Side-chain changes in a minibinder for malonate decarboxylase holo-ACP synthase

A proline on a strand, with leucines and charged side chains nearby, marks this site on malonate decarboxylase holo-ACP synthase from Ferrimicrobium acidiphilum.

Target sequence: MVISSATRRAGATKAAPRPHDLLRIDANTLISDDSATPQEWVSHCLSRTPWVVVRWSPAGNELVAVGVRGDDRVQRFAAWVPLSAINQILSPEDLVGHIDGIDPNFAVAEAAKSARDLFKTFGLTWGVTGSVGFTLATGFNAIHSASDLDLVVRVSAETVIGEREWKHISTSLASLPCRVDARISALIGEISLNEYVAAASEPVLVRTAEGPKLISDPLGAR

Starting binder sequence: MIVEELIEEVIDYLLDKFRFLEDEENKEQFEDFYIQLIEYMMPKLKKLEGLSEEELEEKLEEEEEFFYRLVDEFFEDIKDDFDF

The predicted pose of the binder on its target:
């Protein structure tokens, strides 16, 4: 009797990927939408840096919607990967412990350290995304002198942050030495922090799995 | 009259910002947002009909700024699907 060594303890340790998670994959498992064939830069980038970013998408059966980053800002490729092809998942939160390793010549290095202190003060779970997140996860530098600090803050039903606290956070992030693009991730969807604060009682655009929706009081106004 | 003019201006702005949408997925999201924007603007502007002419002018300026910002945010959201 031969038992396959490919069997692993499925489902015991693997969390479902969420938008902004970074996935290390086998490059040959990338699935293009319809008849689209990946351009040559996609294969080159994945052979060097086999990491993709989870995208917002309607819930799929066993497939995860992902994006491939190229070296240029215009090089982005939307694709899918099987859950079974994922070798590693790094969340934005997983990367916070590595922000002291950012090259201190970049303004994002000081901004990231300041954001860490700020969110610790409020007891908020947060993480780095974008070029900073990609660099920390992969070791391949995607940070430039004009890079923004992209981050996500997690909100749950147990989060007790009100409008006054969000305004304080928004103001504090605006004082940092680089532009900060902060997103609130909640059950209803993803919201720009600055737009949430600026809207007061008006609806805001919420990114959902089915696309953007105009939603009044998306965090339940506490 | 003045309410319909504001709605037309915001819609023209939206169409101008998104006239370069070329794939079916972006077109579907655009059409969904267009409907949501109309459904939001119409009742809100209807509630302003009872205001004095001076109050109406002030409120329309505030609403105009907010509506344009919603369009801008939608445009940025579409771009962010491909800006990892």
């Amino acid at each position: 009797m031969v038992i396959s060594s490919a069997t692993r303890r499925a489902g015991a340790t693997k969390a479902a990927p969420r938008p902004h998670d970074l996935l290390r994959i086998d490059a040959n498992t990338l699935i293009s939408d319809d008849s689209a064939t990946p351009q040559e830069w996609v294969s080159h980038c994945l052979s060097r840096t086999p990491w993709v970013v989870v995208r917002w998408s309607p819930a799929g059966n066993e497939l995860v919607a992902v994006g491939v980053r190229g070296d240029d800002r215009v090089q982005r490729f939307a694709a899918w990967v099987p859950l079974s092809a994922i070798n590693q998942i790094l969340s934005p939160e997983d990367l916070v412990g590595h922000i002291d390793g950012i090259d201190p010549n970049f303004a994002v290095a000081e901004a990231a350290k300041s954001a860490r202190d700020l969110f610790k003060t409020f007891g908020l779970t947060w993480g780095v995304t974008g070029s900073v997140g990609f660099t920390l996860a992969t070791g391949f530098n995607a940070i430039h002198s004009a890079s923004d600090l992209d981050l996500v803050v997690r909100v749950s039903a147990e989060t007790v942050i009100g409008e006054r606290e969000w305004k304080h956070i928004s103001t504090s992030l605006a004082s940092l030495p680089c532009r900060v693009d902060a997103r609130i991730s909640a059950l209803i969807g993803e919201i720009s922090l600055n737009e949430y604060v600026a809207a007061a009682s008006e609806p805001v655009l919420v990114r959902t799995a089915e696309g953007p929706k105009l939603i009044s009081d998306p965090l339940g106004a506490r | 009259m003045i309410v319909e003019e504001l709605i037309e201006e915001v819609i023209d702005y939206l169409l101008d910002k998104f006239r370069f949408l070329e794939d079916e997925e972006n077109k579907e999201q655009f059409e969904d947002f267009y409907i949501q924007l109309i459904e939001y603007m119409m009742p809100k502007l209807k509630k302003l009909e009872g205001l004095s002419e001076e109050e109406l002018e002030e409120k329309l300026e505030e609403e105009e700024e907010f509506f344009y910002r919603l369009v801008d945010e939608f445009f940025e959201d579409i771009k962010d699907d491909f800006d990892f």

That proline is target Pro212. The 84-residue binder lays its second and third helices against it and its neighbours, while the C-terminal tail reaches an arginine-rich patch. All structures and binding outcomes here are computational estimates, and none has been measured. Each candidate is built from the running best and compared with it, and its changes carry forward only if it takes over.

1. Problem: How does the starting design respond to L37K and R69A in the helices, with F82L and F84L in the tail? Solution: Predicted affinity falls. Binder Arg69 had formed a salt bridge with target Glu195, and binder Phe84 had rested against target Val53, Gly67 and nearby arginines. Removing the charge or the ring may be costly, but the candidate cannot be placed reliably and no change is isolated.

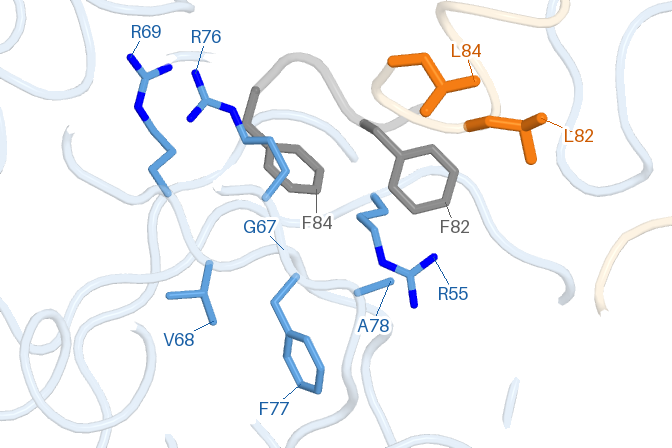
F84L and F82L overlaid on the earlier pose near target Gly67 and Arg76, with old side chains gray, new ones orange and target residues blue. In every panel, a dashed line is a polar contact in that particular model; a bond that most other predictions lack is treated as absent in the text.

2. Problem: What does L37G alone do in helix 2? Solution: It is expected to reduce affinity. Binder Leu37 only grazes target Leu214, so contacts explain little, and the new pose is uncertain. Glycine may destabilize the helix, or the fold may need leucine's bulk.

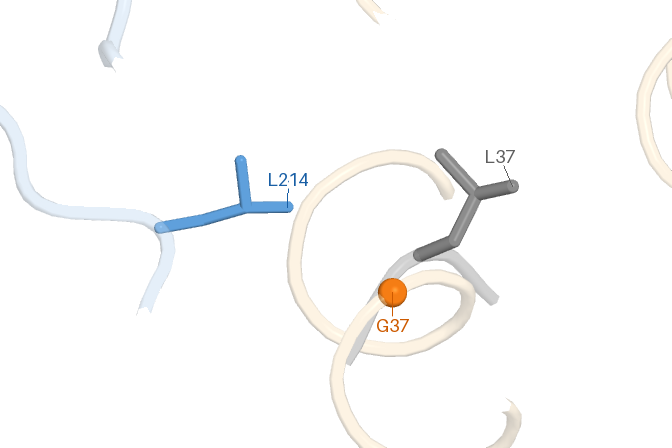
L37G overlaid on the earlier pose beside target Leu214.

3. Problem: What follows from D81P in the tail? Solution: A predicted gain makes this the running best. Binder Asp81's salt bridge to target Arg207 gives way to a light touch, but binder Phe82 now meets target Gly67. Binder Asp80 loses both a repulsion from target Asp181 and a salt bridge to target Arg183. Proline restricts the backbone and may favor a better-fitting tail.

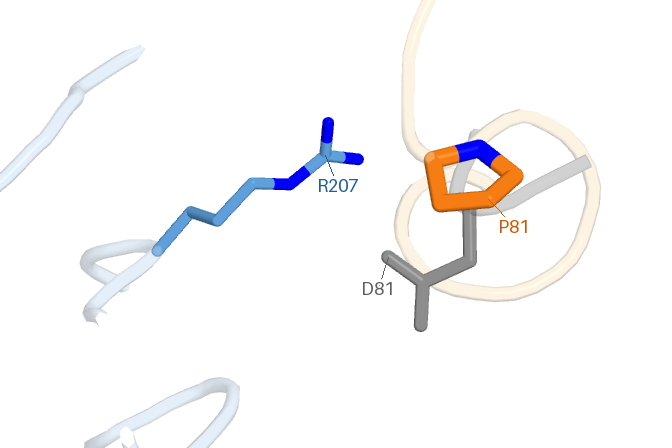
D81P beside target Arg207.

4. Problem: How does E25M fare, early in helix 2? Solution: It underperforms in silico. Binder Glu25 only brushes target Arg55, and methionine yields no dependable pose. A lost long-range attraction is possible, but the contacts do not settle the cause.

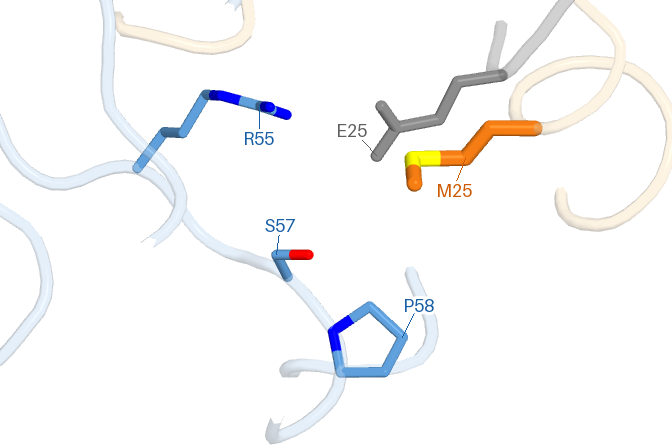
E25M near target Arg55, Ser57 and Pro58.

5. Problem: What is the effect of Y40W in helix 2? Solution: Predicted affinity falls. Binder Tyr40 hydrogen-bonds to target Glu202 and lies against target Pro203 and Leu214. Tryptophan's placement is unresolved, but its larger ring lacks the hydroxyl and probably cannot reproduce that fit.

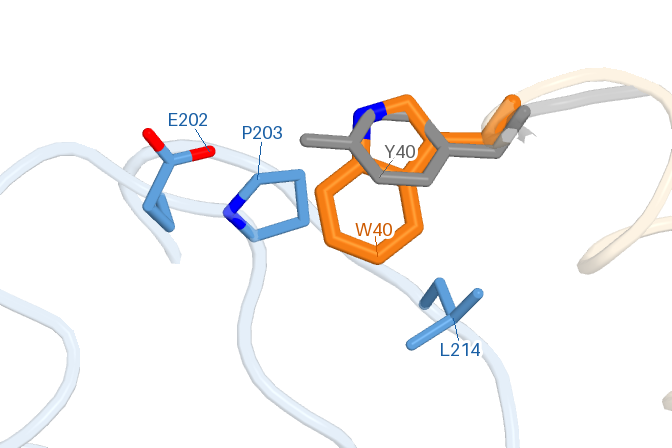
Y40W with target Glu202, Pro203 and Leu214.

6. Problem: What happens when the helix changes Q29R, F66L and E73Q accompany P81V? Solution: The predicted loss is large. Binder Gln29 had touched target Gly211 and Pro212, while binder Phe66 and Glu73 had met target Glu202 and Glu195, respectively. The new contacts are unknown. Giving up the helpful tail proline may contribute, though any of the changes could matter.

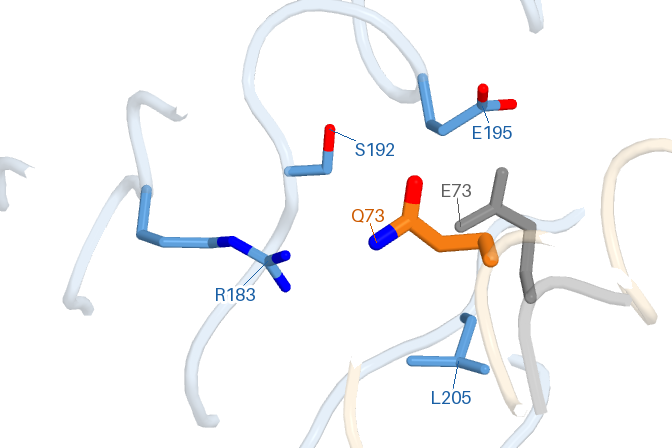
E73Q near target Arg183, Glu195 and Leu205.

7. Problem: How do Q36M, K44L, E73A and F82I perform together? Solution: They are expected to reduce affinity sharply. No trustworthy pose emerges, but methionine cannot replace binder Gln36's hydrogen bonds to the backbone of target Pro212 and Leu214. Nor can leucine keep binder Lys44's salt bridge to target Glu202. These are plausible costs, although neither is tested alone.

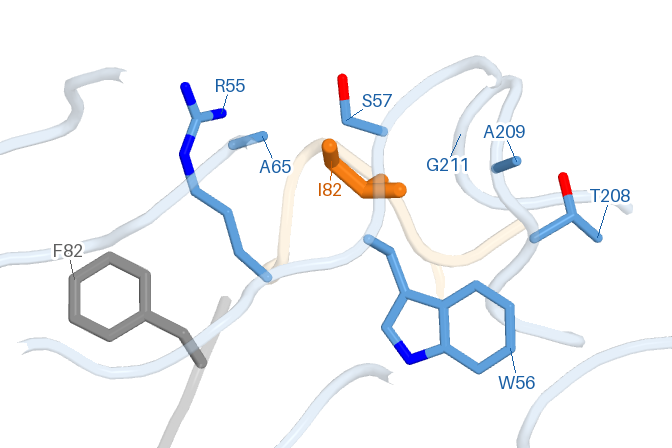
F82I overlaid on the earlier pose near target Arg55, Trp56 and Ser57.

8. Problem: What comes of adding a hydroxyl through F82Y? Solution: The result is a predicted loss. Binder Phe82 nestles among target Val53, Arg55, Gly67 and Arg76. Tyrosine cannot be positioned with confidence; its hydroxyl may crowd this spot or become buried without a partner.

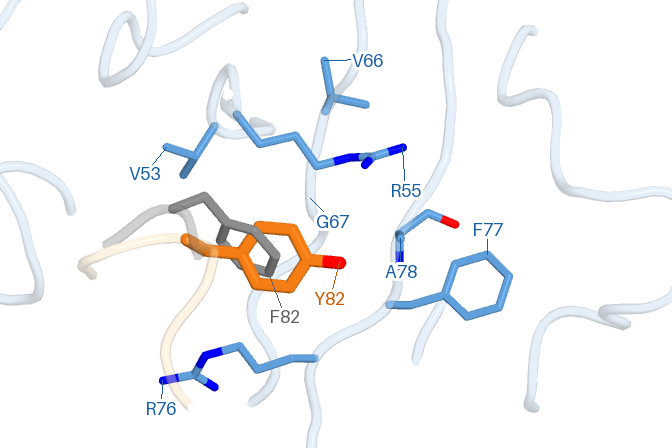
F82Y among target Val53, Arg55, Gly67 and Arg76.

9. Problem: Where does Y40W lead when joined by P81G, F82Q and F84R? Solution: Predicted affinity falls steeply, and the pose is unresolved. Y40W is already unfavorable alone. In addition, glycine may loosen the tail, glutamine removes binder Phe82's nonpolar ring, and arginine brings positive charge toward the target's arginines.

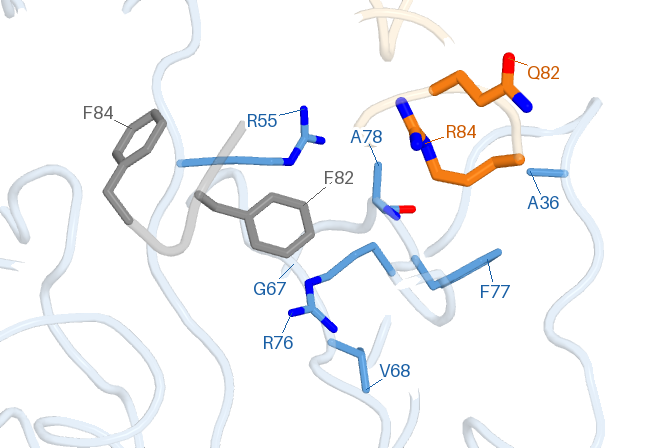
F84R and F82Q overlaid on the earlier pose near target Arg55, Gly67 and Arg76.

10. Problem: What do Q36N, D77E, F82M and F84R yield? Solution: The candidate underperforms in silico, with no clear placement. Shortening binder Gln36 may put the target backbone out of reach, and lengthening binder Asp77 may disturb its salt bridges to target Arg183 and Arg207. The tail also loses its aromatic rings, so the cause stays open.

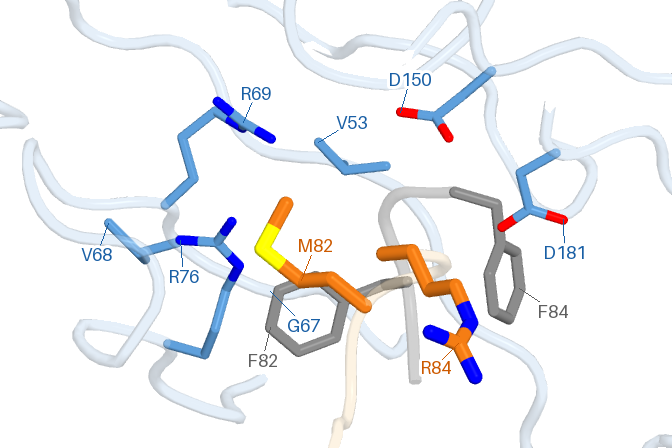
F82M and F84R near target Val53, Arg76, Asp150 and Asp181.

11. Problem: And if Q36N comes with F66W, F74L and D83R? Solution: A large predicted loss follows. Binder Phe74 had covered target Leu205 and Pro212, and binder Asp83 had skimmed target Arg69, where a positive charge could be repelled. Without a reliable pose, these effects cannot be separated from those at binder positions 36 and 66.

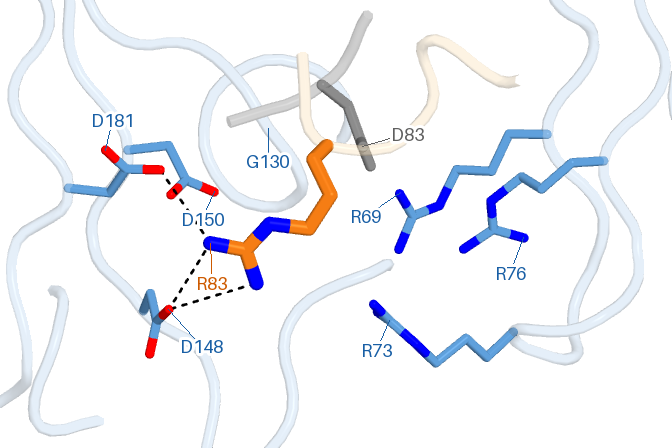
D83R near target Arg69, Arg76 and Gly130.

12. Problem: What does the charge reversal E73R do in helix 3? Solution: Predicted affinity rises, and the change carries forward. Binder Glu73 had sat against the like charge of target Glu195, whereas arginine lies on target Leu205. Relief of that repulsion and the new packing probably outweigh its closeness to positively charged target Arg183.

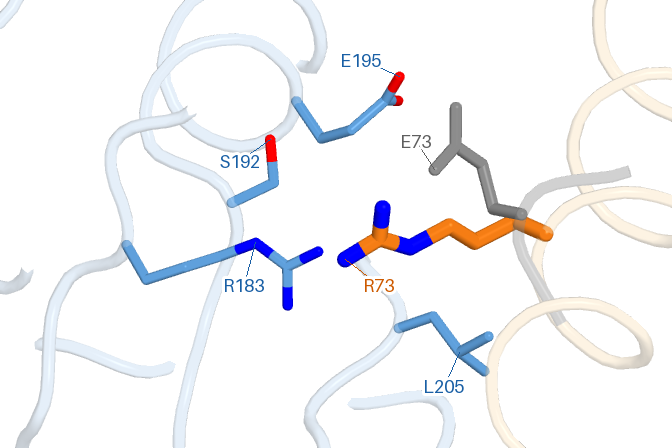
E73R with target Arg183, Glu195 and Leu205.

13. Problem: How do E25K and Q36E in helix 2 combine with F74A and D77M in helix 3? Solution: The candidate outperforms in silico and becomes the running best. Binder Met77 trades a salt bridge with target Arg207 for packing across target Leu205, Arg207 and Pro212. Binder Ala74 touches the same leucine and proline, and binder Glu36 keeps the hydrogen bond to target Leu214's backbone. Binder Gln29, Phe33 and Leu70 also gain contacts, suggesting that the changes jointly seat the helices more closely.

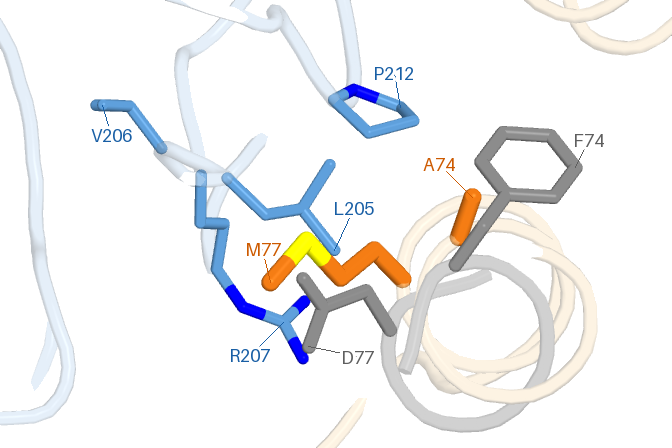
D77M and F74A with target Leu205, Arg207 and Pro212.

14. Problem: What difference does M77L make? Solution: Predicted affinity is essentially unchanged, so methionine stays. Leucine still covers target Leu205 and Pro212 and makes a backbone hydrogen bond to target Arg207, while binder Phe33 and Ala74 lose packing. Either nonpolar side chain appears to serve.

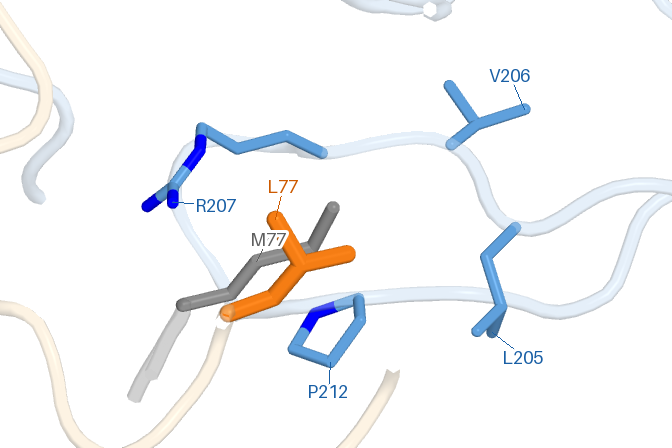
M77L with target Leu205, Arg207 and Pro212.

15. Problem: What results from the loop changes D23T, S52P, F82I and D83G? Solution: They are expected to enhance affinity, and all are kept. Binder Ile82 adds target Val53 to its contacts with target Gly67 and Arg76, so F82I need not explain candidate 7. Binder Gly83 gains a backbone hydrogen bond to target Arg183, perhaps through glycine's freedom to turn. Binder Thr23 only grazes target Asp34, and binder Pro52 makes no lasting contact. The tail is the likeliest source, though unproven.

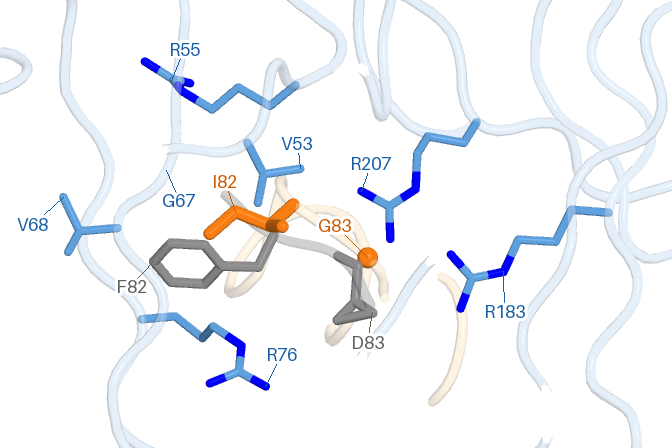
F82I and D83G near target Val53, Gly67, Arg76 and Arg183.

16. Problem: How does D80N affect the design? Solution: It brings a predicted gain and joins the running best. The backbone hydrogen bond to target Arg207 persists, and binder Thr23 now settles against target Asp34. Local contacts do not explain the result, though removing a charge may lower the cost of shedding water.

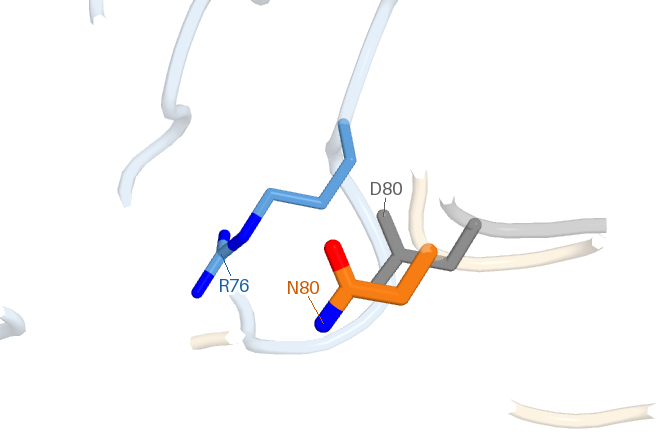
D80N near target Arg76.

17. Problem: What do E4A, Q29R, Y40D and E76M do across the helices? Solution: Predicted affinity falls sharply, leaving no credible pose. Binder Glu4 and Glu76 had little or no target contact, whereas binder Gln29 had met target Glu210 and Gly211. Y40D is a reasonable suspect, since it removes the ring and would put a negative charge beside target Glu202.

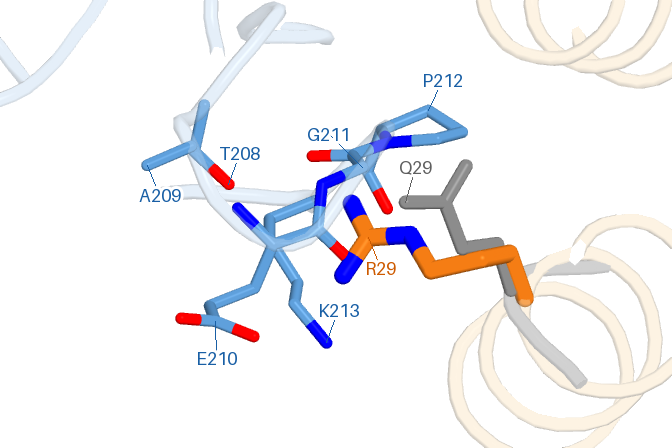
Q29R overlaid on the earlier pose near target Glu210, Gly211 and Pro212.

18. Problem: How does a candidate with Q29E, F33L, E36Q and R73L compare? Solution: It underperforms in silico by a wide margin. The salt bridges from binder Glu36 to target Lys213 and from binder Arg73 to target Glu195, present in the running best, disappear. Binder Leu33 meets target Pro212 and Lys213, whereas phenylalanine had covered target Leu205 and Leu214, and binder Glu29 shifts off target Glu210. Lost charge pairing and poorer packing may both contribute.

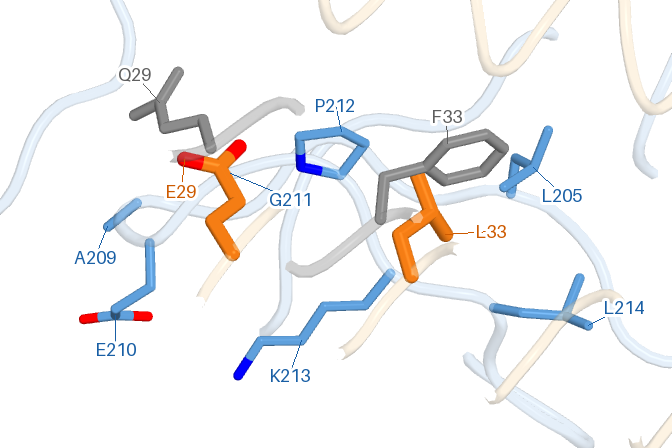
F33L and Q29E with target Leu205, Glu210, Pro212 and Leu214.

The best design overall is candidate 16, a large predicted gain over the start. It carries D23T, E25K, Q36E, S52P, E73R, F74A, D77M, D80N, D81P, F82I and D83G, and its interface is modelled with confidence.

Final sequence: MIVEELIEEVIDYLLDKFRFLETEKNKEQFEDFYIELIEYMMPKLKKLEGLPEEELEEKLEEEEEFFYRLVDRAFEMIKNPIGF

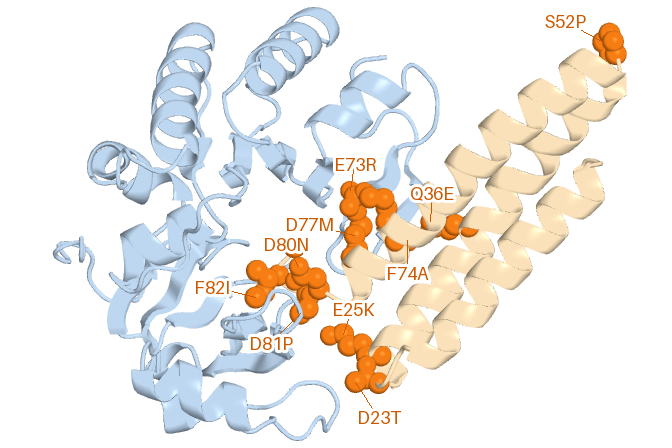
The final complex, with the target pale blue, the binder pale orange and side chains that differ from the start as orange spheres.

The predictions favor nonpolar cover for target Leu205, Pro212 and Leu214, supplied by binder Phe33, Leu70, Ala74 and methionine or leucine at 77. Around that patch they favor matched polar partners: binder Tyr40 and Lys44 for target Glu202, binder Arg73 for target Glu195, and binder Glu36 for target Lys213 and the adjoining backbone.

In the binder's tail, they favor proline at 81, neutral asparagine at 80 and a nonpolar residue at 82 against target Val53 and Gly67. Glycine suits position 83, with binder Phe84 resting against target His20, Thr129 and Gly130.

Single changes argue against glycine at binder position 37, methionine at 25, tryptophan at 40, tyrosine at 82 and glutamate at 73. Combined changes suggest, less directly, avoiding arginines in the tail and the removal of charge pairs around the nonpolar patch.